Researcher: The site combines greasy leucine and valine side chains with charged ones on helices, strands and loops, so a binder has to cover the grease without stranding a charge. The target is a type II toxin-antitoxin system PemK/MazF family toxin from Thermoplasmata, possibly one domain of it.

Target sequence: MIIENLQIWSADVWFEEGTQSKPRPVIVVDSVSYSILQLTSKTEREGYVIKDWEKAGLRKPSVIRTDRLVILRESDFKDYVGTLTERDVEGFLTYLRSNPPYH

Starting nanobody: QVQLQESGGGLVQAGGSLRLSCAASGSTFSIIELGWYRQAPGKQRELVAVIHSKYIRYADSVKGRFTISRDNAKNTVYLQMDSLRPEDTAVYYCNALTISGGPVHYWGQGTQVTVSS

Here is the predicted structure of the unmutated complex.
Amino acid sequence: MIIENLQIWSADVWFEEGTQSKPRPVIVVDSVSYSILQLTSKTEREGYVIKDWEKAGLRKPSVIRTDRLVILRESDFKDYVGTLTERDVEGFLTYLRSNPPYH
Amino acid sequence: QVQLQESGGGLVQAGGSLRLSCAASGSTFSIIELGWYRQAPGKQRELVAVIHSKYIRYADSVKGRFTISRDNAKNTVYLQMDSLRPEDTAVYYCNALTISGGPVHYWGQGTQVTVSS
Repeated sequence: MIIENLQIWSADVWFEEGTQSKPRPVIVVDSVSYSILQLTSKTEREGYVIKDWEKAGLRKPSVIRTDRLVILRESDFKDYVGTLTERDVEGFLTYLRSNPPYH
Repeated sequence: QVQLQESGGGLVQAGGSLRLSCAASGSTFSIIELGWYRQAPGKQRELVAVIHSKYIRYADSVKGRFTISRDNAKNTVYLQMDSLRPEDTAVYYCNALTISGGPVHYWGQGTQVTVSS
């Protein structure tokens, strides 16, 4: 299993308050440390709104949450979902660089 | 938090070359992009080159002359500056774009690059 930066995976994400992990879409920030950001279909959430979500392998319009970085274990990654299109990679990185209001 | 240590600036003749280095330390798992911005007197700080894995962006004014690269094992980014021009004269700042509770930029102290004609 090869995990690369800016890939979208279905992964088990564990929270302190969570009872049982449910696989959810994540985007890989750093494939060495397995740091990730979660995606959400709640499109009113603050974050980068993915434009080509279907081409990226997602089933719903999705936002990359930029408010919480999570470090996973390699075994938490279940299935490859897809990769952002080039315009969404540039859009996501530009969103982060431009220092917009964040929370 | 991330700390950045820059080196490699200086004075060079037009047409010459310099290589900048920047080592990142601290919470490096949170770094999205590493790279370089520059600020000339009386101008706004501008992106020069940034890198995340295979994804690289250059300012149009430096494309073909500057090359960014990264040593992931050392969390170190390099900027090879060739065919330097007087208008490249600026303070060059290493930058780490990070995420934890939101996107945050960390900056080095800056290194002066002066290109004489």

Modeller: Every structure and effect here comes from comparing computed interfaces, and none is measured. Numbering runs sequentially along each chain, without an antibody scheme. Each candidate is compared with the parent, the best design so far.

Researcher: What do S30N in CDR1 and S100G in CDR3 do together? Both serines graze target L69, and S100 also brushes target D67 and R68.

Modeller: Predicted affinity is essentially unchanged, so the parent stays. N30 still only grazes L69. G100 makes a backbone-to-backbone hydrogen bond with it, but binder F29, I32 and I99 each lose a hydrophobic or threonine contact, which may offset that.

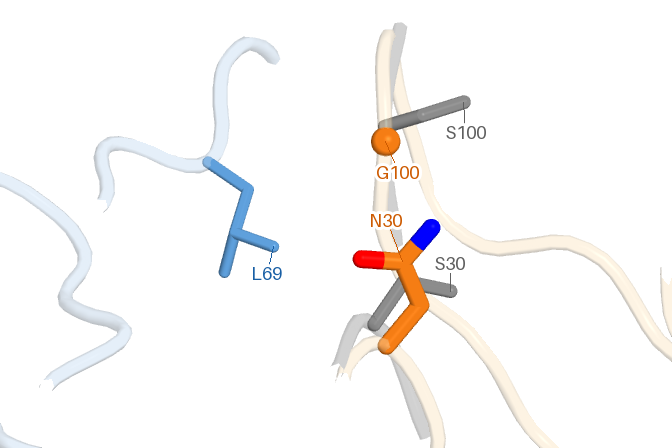
S30N and S100G near target L69, with old side chains gray, new ones orange and target residues blue. These views use one predicted model apiece and draw its polar contacts as dashes; only those that persist from model to model count as bonds in the text.

Researcher: In CDR2, Y55 lies against target L6 and V89. What about Y55R?

Modeller: It is predicted to bind about as well, and is not kept. The arginine retains V89 and forms salt bridges with target E86 and E90, but gives up L6. Ion pairs that compete with water plausibly just repay the lost aromatic packing.

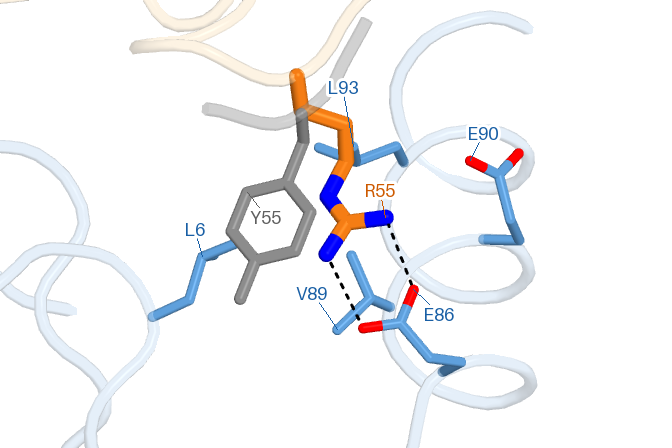
Y55R with target L6, E86, V89, E90 and L93.

Researcher: G102 in CDR3 skims target T66 and D67. How does G102L fare?

Modeller: That mutation is predicted to weaken binding and is dropped. The leucine merely brushes T66, while binder I99 loses target L69. The loop may need glycine's flexibility, and the added bulk finds nothing to bury itself against.

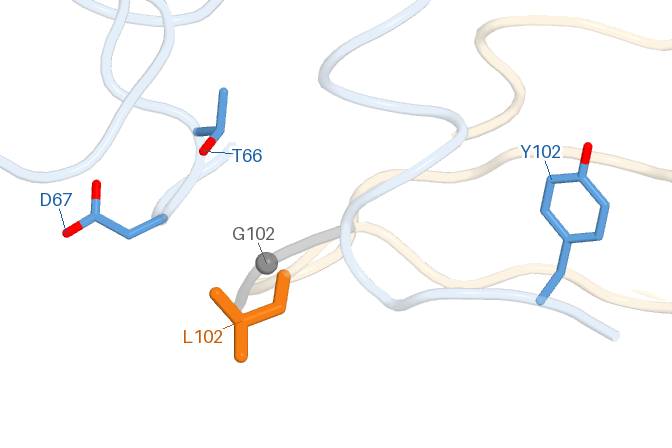
G102L with target T66, D67 and Y102.

Researcher: And S30L, at the serine that grazes target L69?

Modeller: There is no clear predicted change, and the parent stands. Leucine hardly reaches L69 either, and binder F29 loses its contact there. Hydrophobicity alone seems insufficient at this position.

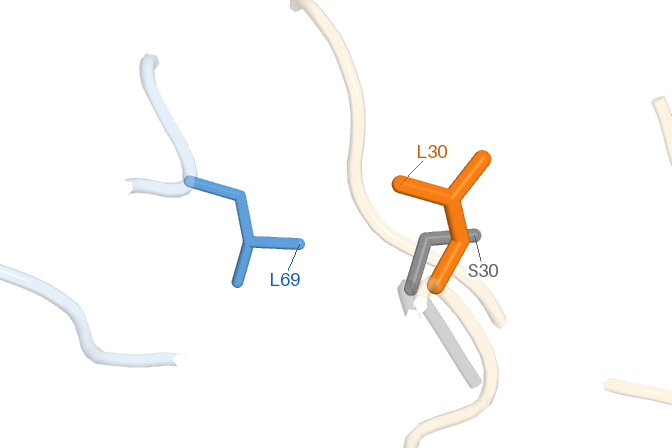
S30L beside target L69.

Researcher: I99 in CDR3 rests on target L37, T66 and L69. What happens with I99K?

Modeller: A large predicted loss rules it out. The candidate has no reliable docking geometry, so its contacts cannot be read. The likely cost is putting a charge among leucines, where it sheds water without a nearby partner to compensate.

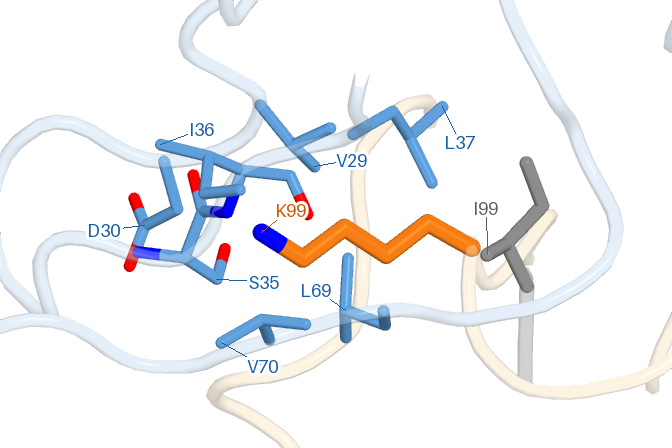
I99K laid onto the parent's pose, with target V29, D30, S35, L37 and L69 among the residues drawn.

Researcher: Consider S100V with G101R. Binder S100 lightly touches target D67, R68 and L69, and G101 skims target T66 and D67.

Modeller: Predicted binding stays level, so neither is carried forward. Binder V100 and G102 form backbone hydrogen bonds with target L69 and T66, respectively, while binder I99 loses L69. R101 makes no salt bridge with D67, suggesting that this stretch engages mainly through its backbone.

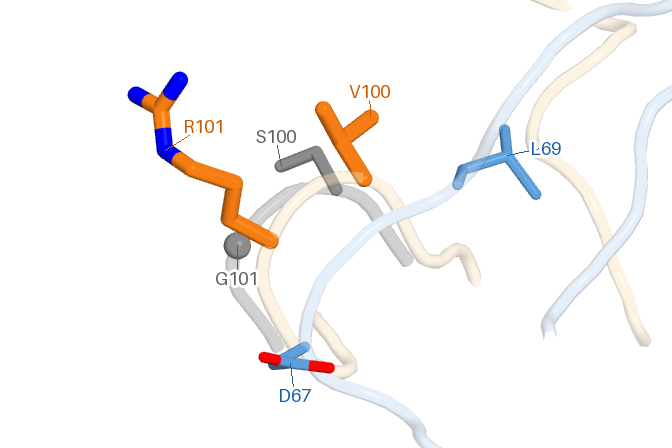
S100V and G101R with target D67 and L69.

Researcher: What about H52T with R57Y in CDR2? H52 contacts target N5 and L6 and hydrogen-bonds to the backbone of target V29. R57 pairs with target E90, close to the like charge of target R97.

Modeller: The pair is predicted to bind far worse and is discarded. No trustworthy pose emerges. Threonine may be too short to replace the ring, and tyrosine cannot make the salt bridge, but the two effects cannot be separated.

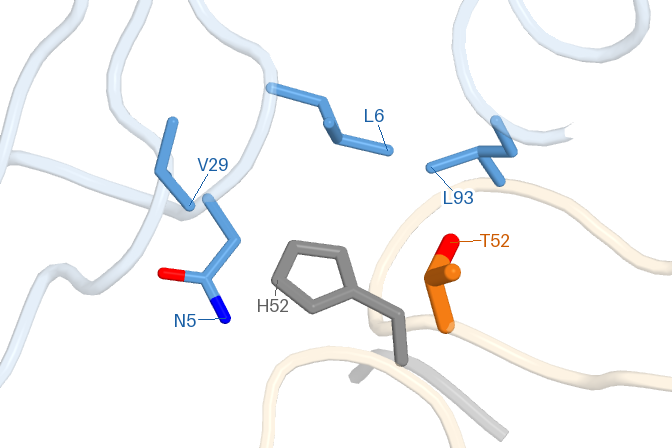
H52T with target N5, L6, V29 and L93.

Researcher: Next door, binder S53 sits against target N5. Does S53H matter?

Modeller: Predicted affinity hardly moves, and serine stays. Histidine touches the same N5, so the ring apparently adds little. Binder Y37 and H105 pick up target Y102, and binder P103 picks up target P100, without evident benefit.

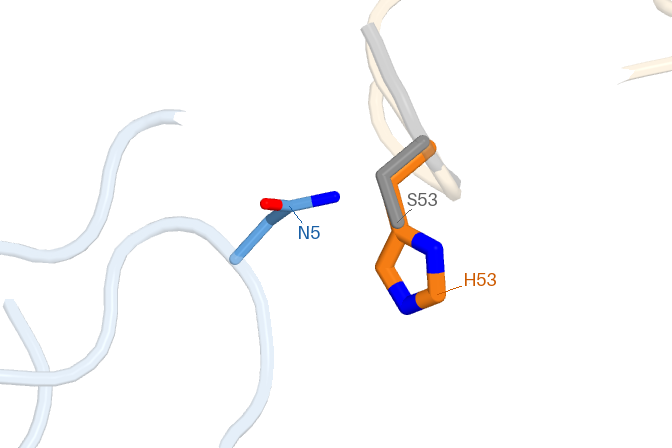
S53H beside target N5.

Researcher: How about I99L with V104T? Binder I99 contacts target L37, T66 and L69, while V104 only brushes target Y102.

Modeller: They are predicted to leave binding much as it is, so the parent remains. L99 trades T66 for target V29 and L96, keeping L37 and L69, and T104 grazes target P100. Set beside the lysine result, this suggests that the patch accepts either aliphatic shape but resists charge.

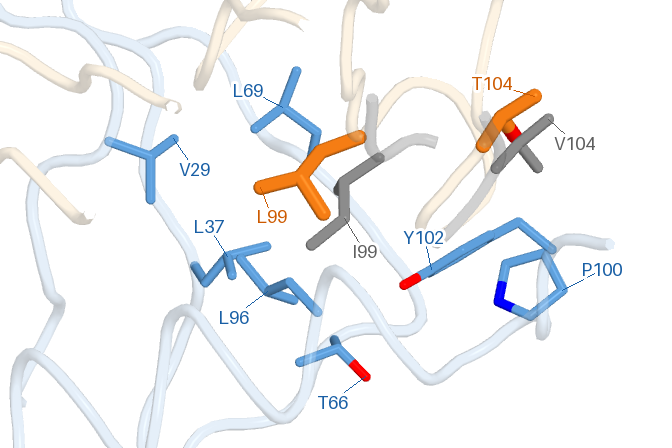
I99L and V104T with target V29, L37, T66, L69, L96, P100 and Y102.

Researcher: Binder R57 has a salt bridge to target E90 but also lies near target R97. What does reversing the charge with R57E do?

Modeller: It is predicted to impair binding, and arginine is retained. The glutamate pairs with R97 and now faces repulsion from E90. The swap looks symmetrical, but binder E33 already pairs with R97, so a second acid may be worth less than a partner for E90.

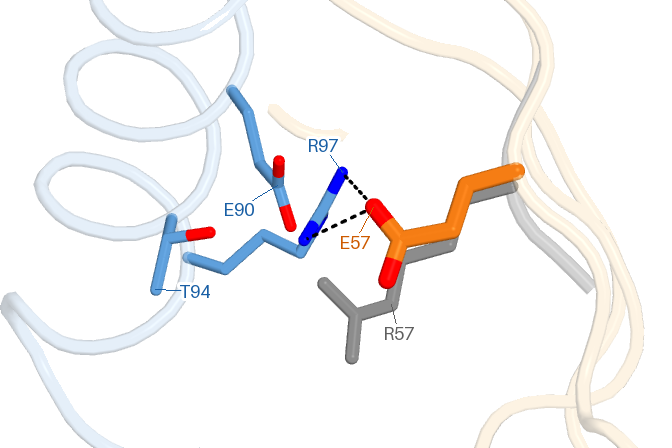
R57E with target E90, T94 and R97.

Researcher: Binder L97, at the base of CDR3, presses against target L96 and R97. And L97F?

Modeller: Predicted affinity is much lower, and the mutation is set aside. The complex has no dependable pose. Since both residues are hydrophobic, size or shape is the probable issue: a rigid ring may not fit against the helix where leucine does.

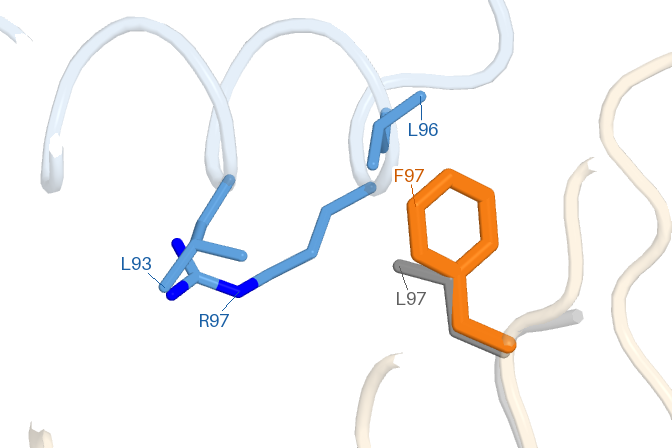
L97F laid onto the parent's pose, with target L93, L96 and R97.

Researcher: What does R57P do to the arginine sitting between target E90 and R97?

Modeller: It brings a large predicted loss and is not adopted. Proline scarcely touches R97, the E90 bridge disappears, and binder I99 loses target T66. Removing the repulsion evidently does not compensate. Proline also lacks a backbone NH and may distort the strand, which could explain why it fares worse than glutamate.

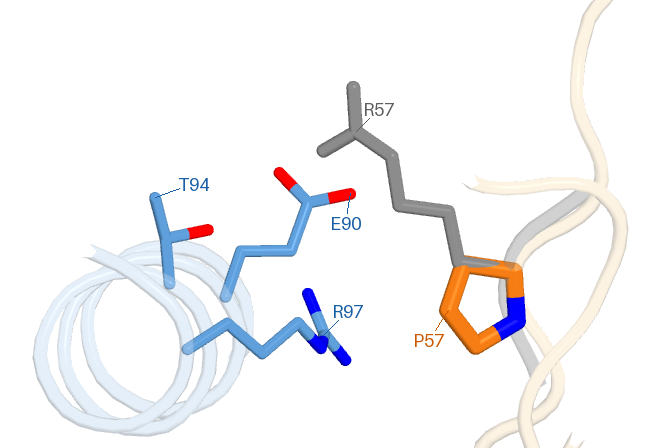
R57P with target E90, T94 and R97.

Researcher: Binder G101 skims target T66 and D67. What about G101N alone?

Modeller: The prediction is neutral, leaving the parent in place. Asparagine makes the same slight contacts, and binder G102 gains a backbone hydrogen bond with T66. As with arginine, the side chain probably stays largely in solvent.

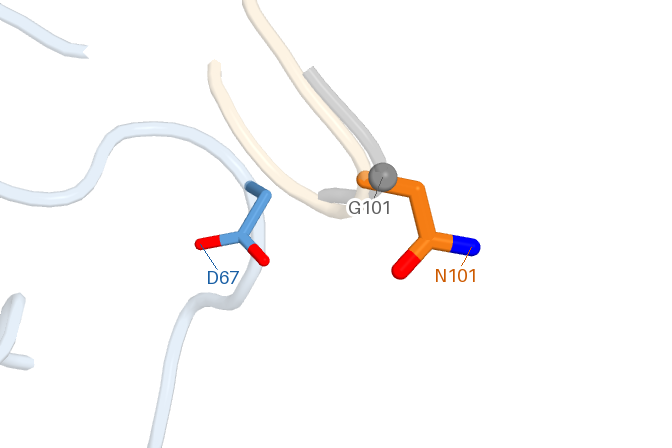
G101N near target D67.

Researcher: How does S30I fare, given the serine's faint contact with target L69?

Modeller: It is predicted to strengthen binding and becomes the parent. I30 settles against target D30 and L69. Isoleucine branches close to the backbone, which may place its bulk where leucine and asparagine do not. Other contacts shift too: binder F29 loses target L69 and I71, binder I32 loses target L96, and binder Y37 and H105 gain target Y102. The benefit may therefore not be purely local.

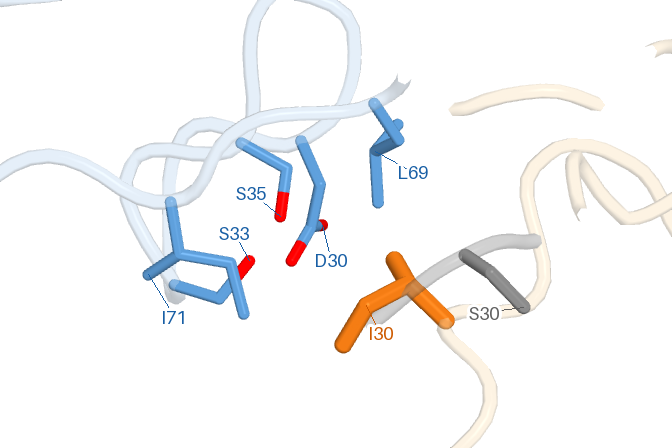
S30I with target D30, S33, S35, L69 and I71.

Researcher: In this parent, binder S100 has no consistent contact with the target. What does S100N do?

Modeller: Predicted binding is about the same, and the mutation is left out. Asparagine finds no lasting partner either, which fits a side chain with little part in the interface.

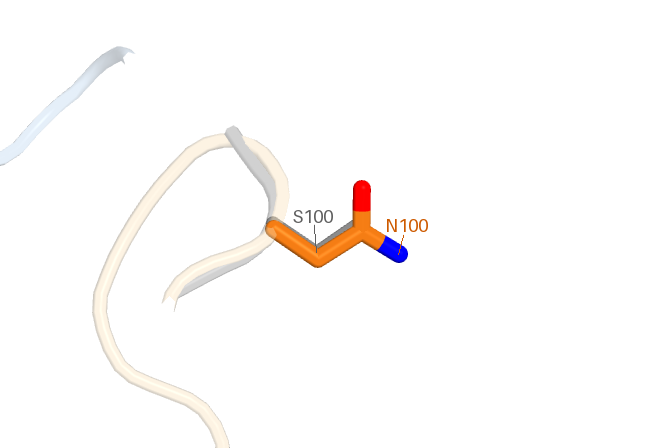
S100N, with no target residue close enough to be drawn.

Researcher: Binder H52 now lies against target N5, L6 and L93. What about H52Y?

Modeller: This is a predicted gain, and the candidate becomes the parent. Y52 keeps all three contacts and hydrogen-bonds to the backbone of target V29, as the histidine does in the starting design. The longer aromatic residue plausibly combines packing and polar reach more comfortably. Binder S100 also gains a backbone bond to target L69. Binder R57 loses its bridge to target E90, so that bridge alone may not explain arginine's value.

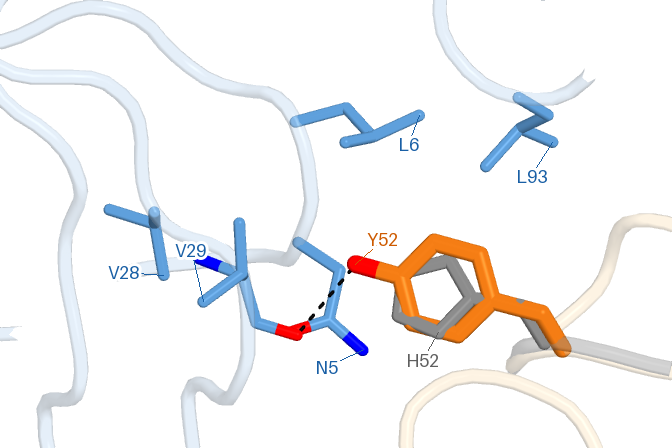
H52Y with target N5, L6, V28, V29 and L93.

Researcher: P103 in CDR3 rests on target L96, N99 and P100. What happens with P103S?

Modeller: Predicted affinity is comparable, so proline stays. Serine keeps L96 and hydrogen-bonds to the backbones of L96 and N99, and binder R57 regains target E90. However, binder Y37, H105 and W107 all lose target Y102. The gains and losses appear to cancel.

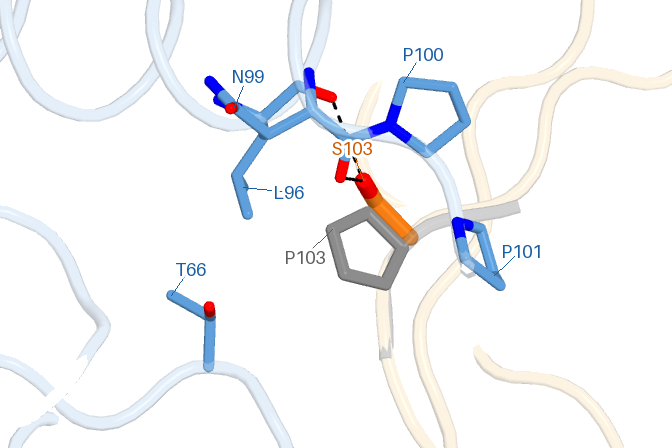
P103S with target T66, L96, N99, P100 and P101.

Researcher: And I30L with I32F in CDR1? Binder I30 contacts target D30 and L69, and I32 contacts target V29.

Modeller: The candidate is predicted to bind better, and both mutations are carried forward. L30 keeps only D30, whereas F32 spans target V29, L93 and L96. Binder R57 recovers its salt bridge, and binder I99 exchanges target L37 for V29. A ring linking the strand's hydrophobic surface to the helix is an attractive explanation, but neither mutation is tested alone on this parent, so neither can take the credit.

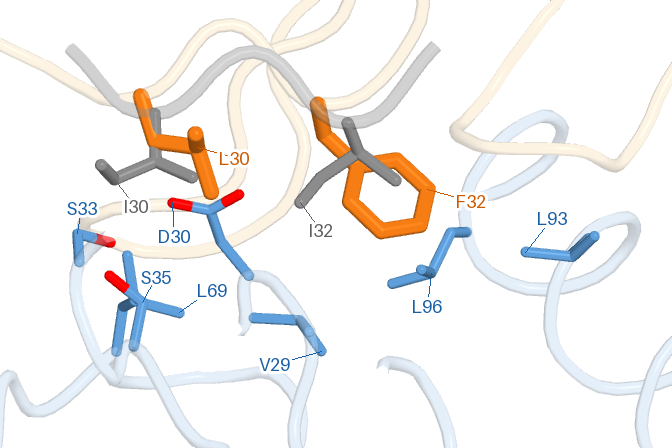
I30L and I32F with target V29, D30, S33, S35, L69, L93 and L96.

Researcher: Which design comes out best overall?

Modeller: That one, which differs from the start by S30L, I32F and H52Y. It is predicted to bind far better than the starting nanobody, with a confidently modelled interface.

Final sequence: QVQLQESGGGLVQAGGSLRLSCAASGSTFLIFELGWYRQAPGKQRELVAVIYSKYIRYADSVKGRFTISRDNAKNTVYLQMDSLRPEDTAVYYCNALTISGGPVHYWGQGTQVTVSS

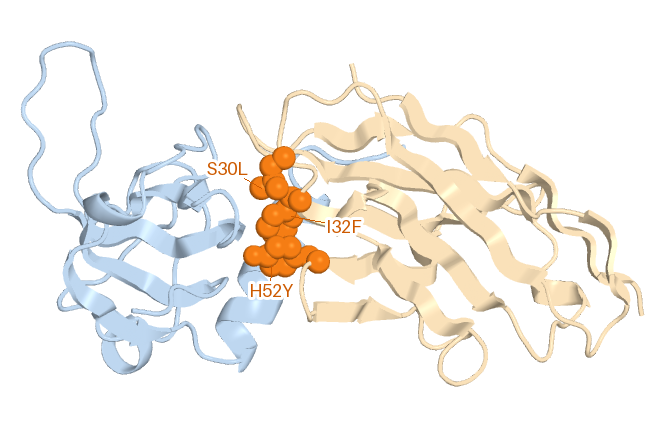
The whole final complex, with the target pale blue, the binder pale orange and side chains that differ from the start as orange spheres.

Researcher: So what does this target want from a binder?

Modeller: The predictions favor covering target L6, V29, V89, L93 and L96 with hydrophobic surface, supplied in the best design by binder F32, Y52 and Y55. Tyrosine at binder 52 also bonds to the target backbone. In CDR3, they favor leucine at 97 and an aliphatic residue at 99, beside target V29 and L69. At binder 30, isoleucine helps on its own, while leucine appears in a predicted gain only alongside F32.

Around that core, binder E33 and H105 engage target R97, and arginine is the favored residue among those tried at binder 57, facing target E90. Binder positions 53, 100, 101, 103 and 104 look tolerant, and extra polar bonds there bring no clear predicted gain. The predictions argue against lysine at binder 99, phenylalanine at 97, leucine at 102, glutamate or proline at 57, and H52T combined with R57Y.